Designing a nanobody against an Enterococcus faecalis thioredoxin family protein

The target was a thioredoxin family protein from Enterococcus faecalis, with this sequence: MNTFTETNLDTALANTEQPKIIYFSKEGCPDCDKMNQFLTENETMLTYPVQKIELTKEKNQTKLIQLLSQHNIKTVPSFLLIKNQKRQKVELKKTKNSIQFLRLNQD

Its site combined a largely hydrophobic helical patch, including Leu55, Leu64, Ile65 and Leu68, with two nearby stretches. One ran from Lys26 to Asp31, and the other was a loop from Asn72 to Pro77.

The binder was a 114-residue nanobody, which started as: QVQLVESGGGLVQAGGSLRLSCAASGSSGLLLDMGWYRQAPGKQRELVAAINLFDKPTYADSVKGRFTLSRDNAKNTVYLQMNSLKPEDTAVYYCNVDRDGNYWGQGTQVTVSS

The two are predicted to dock like this:
Amino acid sequence: MNTFTETNLDTALANTEQPKIIYFSKEGCPDCDKMNQFLTENETMLTYPVQKIELTKEKNQTKLIQLLSQHNIKTVPSFLLIKNQKRQKVELKKTKNSIQFLRLNQD
Amino acid sequence: QVQLVESGGGLVQAGGSLRLSCAASGSSGLLLDMGWYRQAPGKQRELVAAINLFDKPTYADSVKGRFTLSRDNAKNTVYLQMNSLKPEDTAVYYCNVDRDGNYWGQGTQVTVSS
């Protein structure tokens, strides 16, 4: 079962044997509030586990800033797919029966 | 790209209060470092208070305990509450946003009479 959970950055990056989504969120951002509710309500439709990093709670700010910069993440909500030892910025798309995460410039 | 709208300056007697605001244009999800600088006549522009993308404020020593910086992330707006104002606080106050370069407001005059 793919779950939607909140964690810290070091934990999210430590266990990458299986593919997962890192989701960057900031409290007080309306689009993040909507996304949090959406993911909670549609947890059973997730195609990967989703681990939320709440920017205002993250203790390792230096590492978080470096990760955001490496992937040119300037807005929230944003998603990073970790798969096959690679990290790639992705977008969420809902279909009838699933929540998919699509690579940018996929076509 | 980023436009800044400042307000709240003016003339006030020593011991009084003012509240500055600065709204940055753009989506509510932009990750911005925002802050206030000030420049008195004949002096260099100096940091007053800043809030980083993690919502952690910092203050210049000269304003700690008197000024409070807060942010409304839904509006991309920062507020500087200035209490116990002194004549030494007289300056033009500039809003600053650091995103792919520095963006500055046009400045707002704060004048504190003795």

Both chains are numbered sequentially, without an antibody numbering scheme, and every replacement was in the binder. All the structures and binding changes came from computation, and none was measured.

At the start, the binder's CDR1 loop made backbone hydrogen bonds from Gly29 to target Val76 and from Leu31 to target Lys74. In CDR2, Phe54 lay against the helical patch and Asp55 formed a salt bridge with target Lys26. In CDR3, Asp100 paired with target Lys74.

With R99K in place, predicted binding stayed level. This CDR3 arginine had only grazed target Lys74, and lysine found no steady partner, so there was apparently little to lose. The starting design remained the running best.

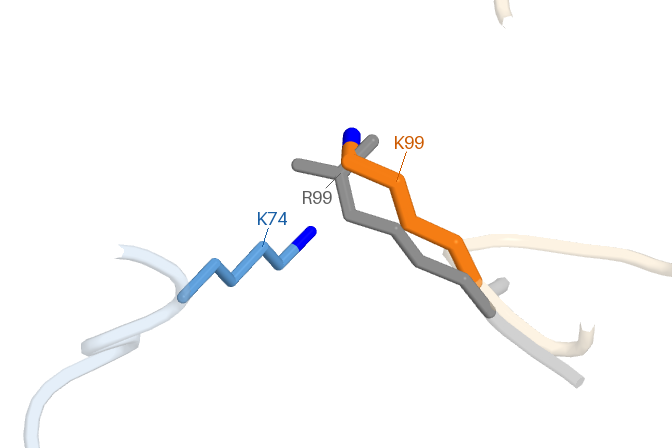
R99K near target Lys74, with the old side chain in gray, the new one in orange and target residues in blue. Here and below, any dashes link polar atoms that lie close in one sampled model; some don't hold up in repeat predictions, and the text doesn't count them.

Against the running best, G29N/L30G in CDR1 was predicted to be about equivalent. The pose shifted: Asn29 hydrogen-bonded to target Asp31, Gly30 took over the backbone bond to target Val76, and Leu32 replaced Leu31 as the partner of target Lys74. The loop seemed to trade one set of contacts for another, and the variant was not kept.

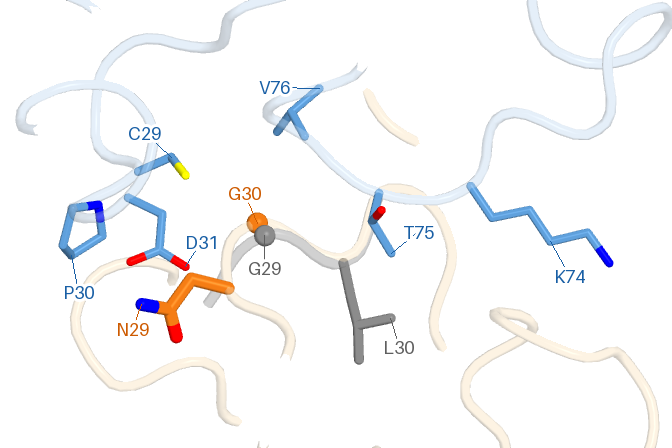
G29N/L30G with target Asp31, Lys74, Thr75 and Val76.

F54K/D55H was a probable large impairment in the model, and it yielded no reliable pose. It put a charge where Phe54 had met the hydrophobic patch and removed the acid that paired with target Lys26. Either could have been responsible.

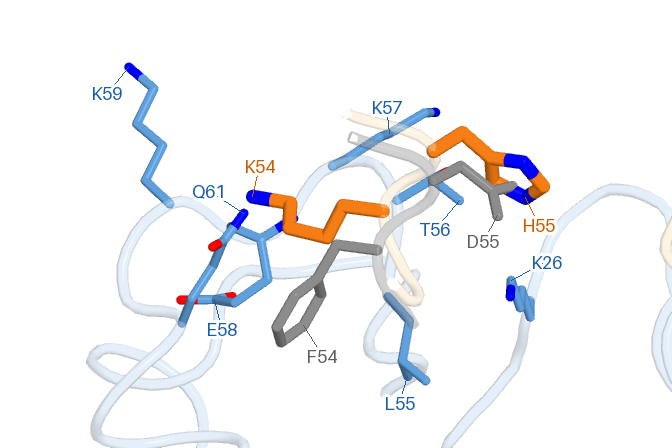
F54K/D55H laid onto the earlier design's pose, near target Lys26, Leu55 and Gln61.

The predicted consequence of K56T in CDR2 was greatly strengthened binding. The lysine had merely brushed target Gln61, and threonine made no lasting contact, so local contacts did not explain it. The pose shifted, however. Binder Leu30 took the backbone bond to target Val76 from Gly29 and nestled against Cys29 and Val76, while binder Leu31 lost its bond to target Lys74. The gain may have come from this reseating of CDR1. The variant became the running best.

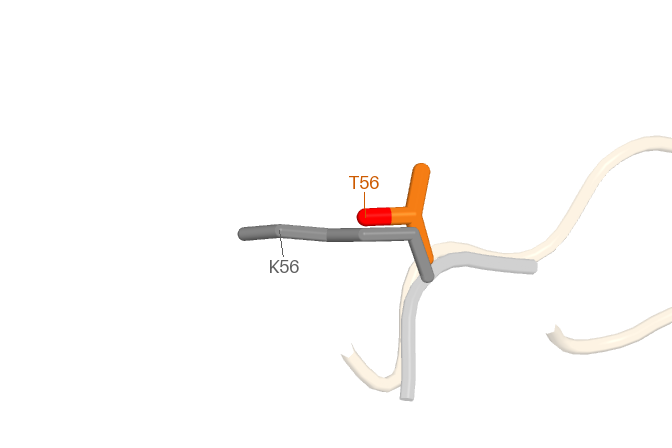
K56T, with the old binder laid onto the new pose and no target residue close enough to draw.

For L30S, modelled binding deteriorated relative to the running best. Serine kept the backbone bond to target Val76 and still touched Cys29, but no longer packed against the valine. In this pose, the leucine's hydrophobic bulk seemed to add something beyond the backbone bond.

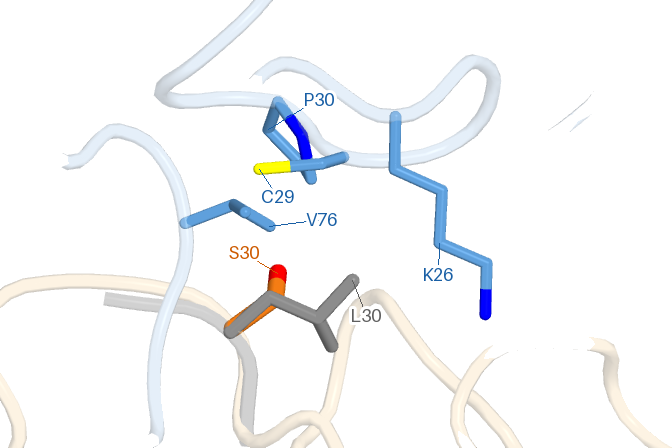
L30S with target Lys26, Cys29, Pro30 and Val76.

With L30V/F54Q, predicted binding fell sharply. The shorter Val30 also lost the packing on target Val76. Gln54 hydrogen-bonded to the target backbone at Leu55, Thr56 and Glu58, but gave up Leu64 and Ile65. The new polar bonds apparently could not repay the hydrophobic contact lost at the two positions.

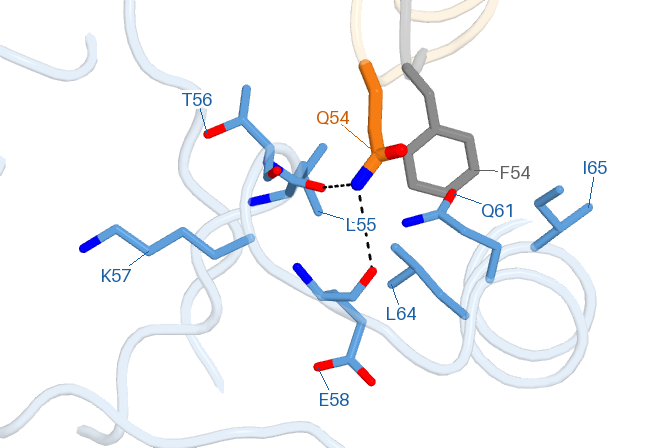
F54Q with target Leu55, Thr56, Glu58, Gln61, Leu64 and Ile65.

Compared with the running best, G29T/D98E was predicted to bind worse. Thr29 gained a backbone bond to target Asp31 and contact with Thr75. In CDR3, though, Asp98 had formed a salt bridge with target Lys74, which the longer glutamate hardly reached. Keeping the charge had not kept the bridge, a plausible source of the loss.

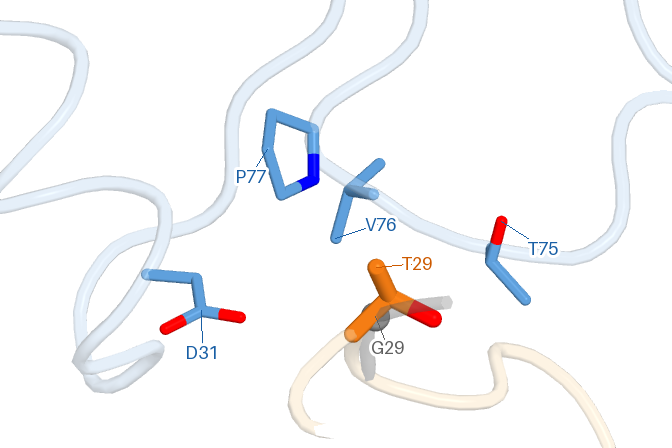
G29T with target Asp31, Thr75, Val76 and Pro77.

D55Y/R99K came out of the model as a probable severe impairment, with no trustworthy pose. Tyrosine could not reproduce the salt bridge from binder Asp55 to target Lys26. Since R99K alone had been neutral, suspicion fell on D55Y, although that earlier test preceded the change of pose.

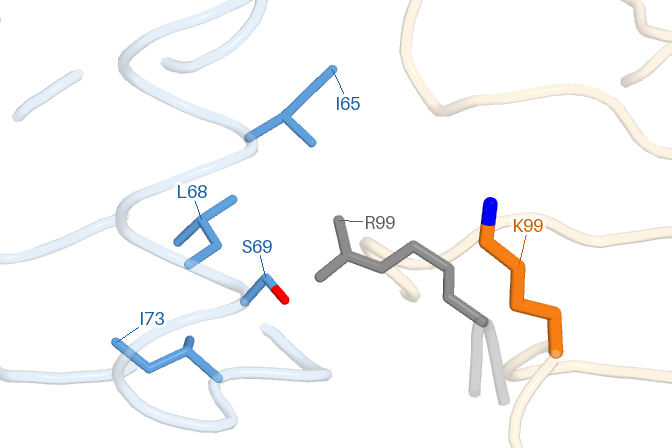
R99K near target Ile65, Leu68, Ser69 and Ile73.

L31I/R99S was predicted to strengthen binding. Leu31 had rested on target Thr75, and Arg99 had skimmed Ile65, Leu68 and Ser69. Both new residues only grazed target Lys74 and Thr75, while binder Leu30 gained contact with target Lys26. Shedding a positive charge near a target lysine may have helped, but neither replacement was tested alone. Both were carried forward.

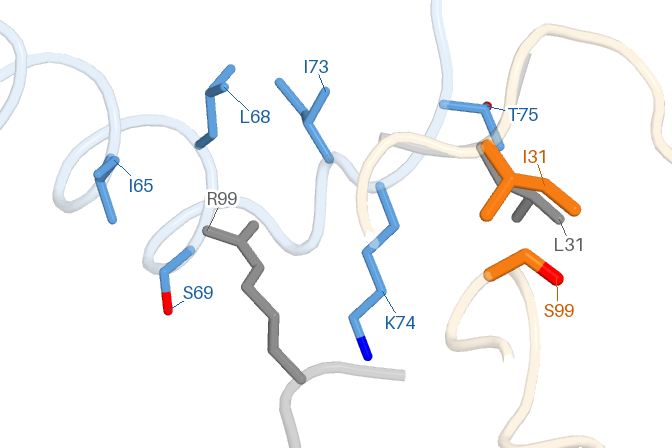
L31I/R99S with target Ile65, Leu68, Ser69, Lys74 and Thr75.

For L30I/L32F, computed binding dropped far below the running best. Ile30 lost the contact with target Lys26. Phe32 kept the leucine's hold on target Lys74, Thr75 and Val76, and also reached Leu55, Leu68 and Ile73. More contact was therefore no guarantee of improvement. The ring may have crowded the interface, or isoleucine's branching may have fitted poorly.

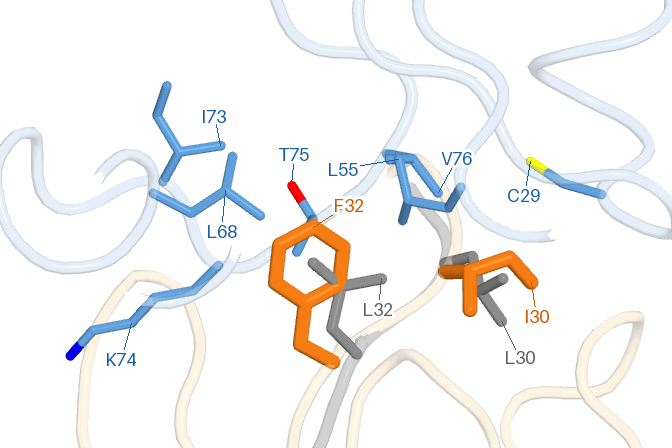
L30I/L32F with target Cys29, Leu55, Leu68 and Ile73 through Val76.

With F54S alone, predicted binding fell steeply. Phenylalanine had covered target Gln61, Leu64 and Ile65, whereas serine scarcely met Gln61. Together with the lysine and glutamine variants, this suggested that the helical patch needed a large nonpolar partner here.

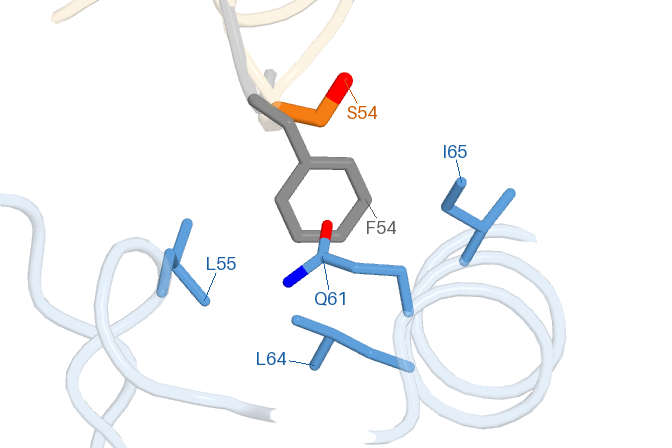
F54S with target Leu55, Gln61, Leu64 and Ile65.

Set against the running best, G29S/S99Y was predicted to be far worse. Both new side chains settled against target Thr75, where their predecessors had made only glancing contact, and binder Ser28 gained a hydrogen bond to target Asp31. These contacts did not account for the loss.

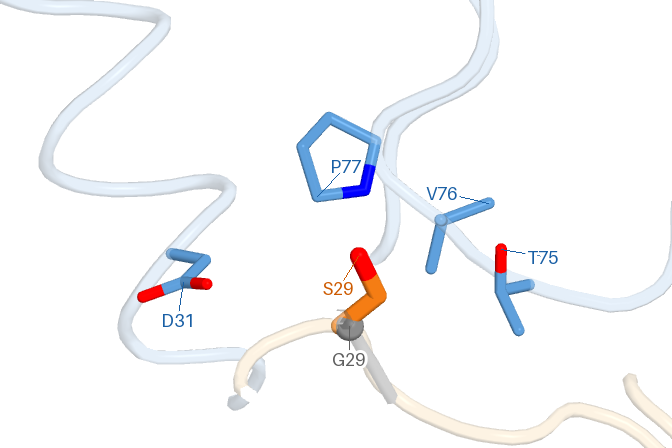
G29S with target Asp31, Thr75, Val76 and Pro77.

L53R in CDR2 was a probable impairment, according to the model. Arginine preserved the backbone bond to target Lys26, but exchanged packing on Leu55, Leu64 and Ile65 for contact with Leu68. A charged side chain was presumably a poor match for that greasy surface.

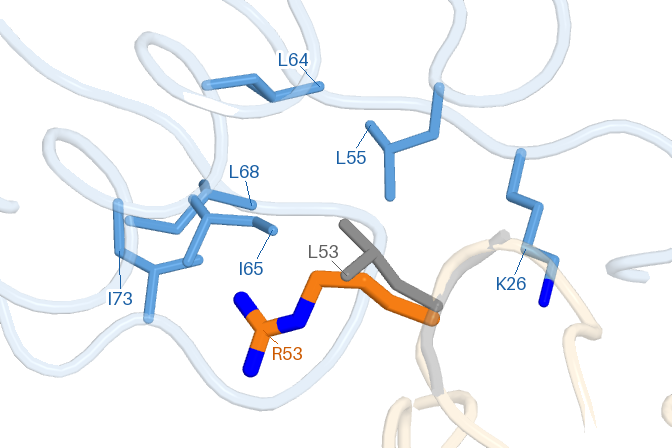
L53R with target Lys26, Leu55, Leu64, Ile65 and Leu68.

The expected consequence of L32W/D55Y was greatly weakened binding, and no dependable pose emerged. Tryptophan brought much more bulk to the leucine's place beside target Lys74 through Val76, while tyrosine again removed the charge facing target Lys26. Their effects could not be separated.

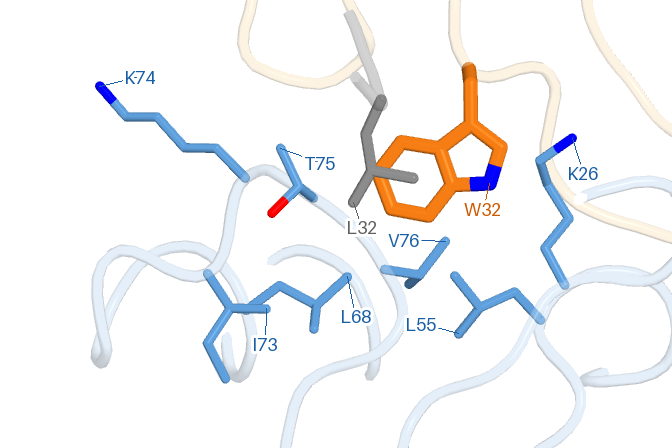
L32W with target Lys26, Leu55, Leu68 and Ile73 through Val76.

For L30Q/L32Y, modelled binding deteriorated badly from the running best, again without a reliable pose. Both CDR1 leucines had packed against target Val76 and made backbone bonds to its loop. A polar amide and a bulky phenol probably could not preserve that close fit.

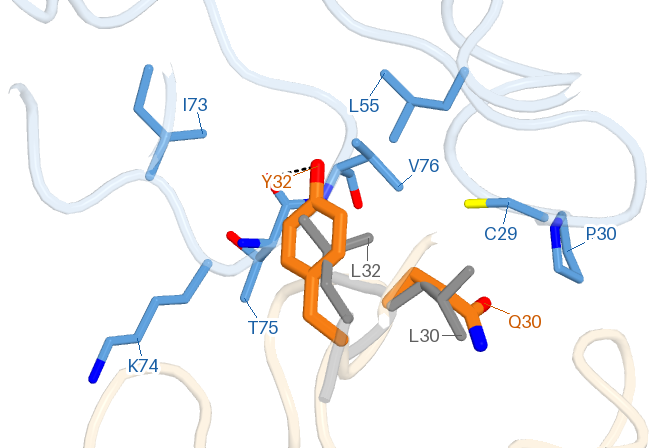
L30Q/L32Y with target Cys29, Pro30, Leu55 and Ile73 through Val76.

With L32Q/D98E in place, predicted binding fell heavily. Gln32 still touched target Lys74, but lost the backbone bond and the packing on Thr75 and Val76. Glu98 once more failed to make the salt bridge. Binder Leu30 also lost its backbone bond to target Val76, suggesting that the disturbance spread along CDR1.

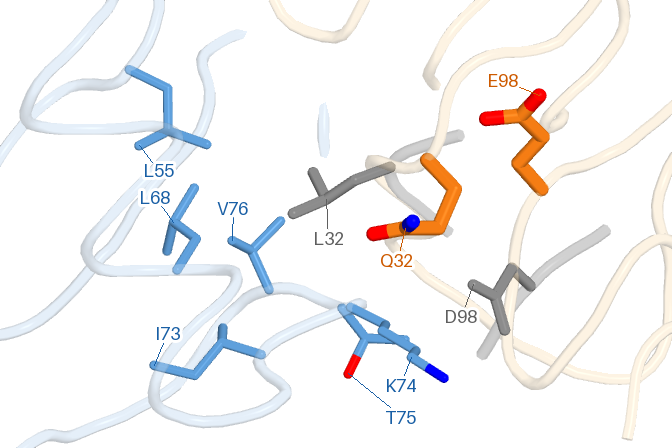
L32Q/D98E with target Leu55, Leu68 and Ile73 through Val76.

Measured against the running best in the model, S28Y/S99L was predicted to bind better. In CDR1, Ser28 had only brushed target Asp31, whereas tyrosine packed against Asp31 and Pro77. Leu99 turned a glancing contact into packing and a backbone bond with target Lys74. Binder Gly29 and framework Asn73 also gained hydrogen bonds to target Asp31 and Lys26, respectively. The pair seemed to extend the interface without disturbing its core, and both were kept.

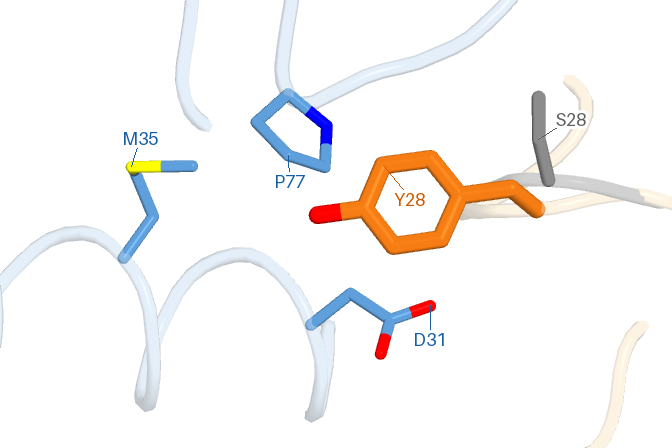
S28Y with target Asp31, Met35 and Pro77.

That variant was the overall best. It carried S28Y/L31I/K56T/R99L, had a confidently modelled interface, and was predicted to bind far better than the start. Its sequence was: QVQLVESGGGLVQAGGSLRLSCAASGSYGLILDMGWYRQAPGKQRELVAAINLFDTPTYADSVKGRFTLSRDNAKNTVYLQMNSLKPEDTAVYYCNVDLDGNYWGQGTQVTVSS

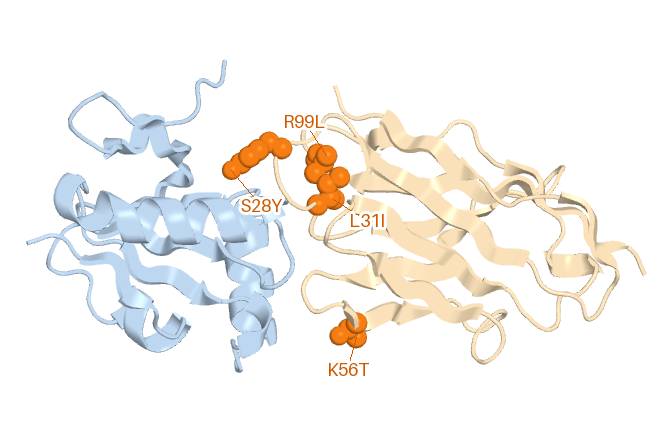
The final complex, with the target in pale blue, the binder in pale orange and side chains that differ from the start as orange spheres.

For this target, the predictions favored a hydrophobic core held between two salt bridges. Binder Leu53 and Phe54 covered the helical patch around target Leu64 and Ile65. Binder Leu30 and Leu32 packed against the target loop and made backbone bonds to Val76 and Lys74. Binder Asp55 and Asp98 paired with target Lys26 and Lys74. The case for positions 32, 55 and 98 rested on combined replacements, so it was less direct.

Around that core, the predictions favored threonine over lysine at binder position 56, Tyr28 together with Leu99, and Ile31 as part of an earlier pair. They argued against polar or charged side chains at 53 and 54, and against replacing Leu30 once it was seated on target Val76. They also discouraged aromatic rings or glutamine at 32, losing the acid at 55, and lengthening the one at 98.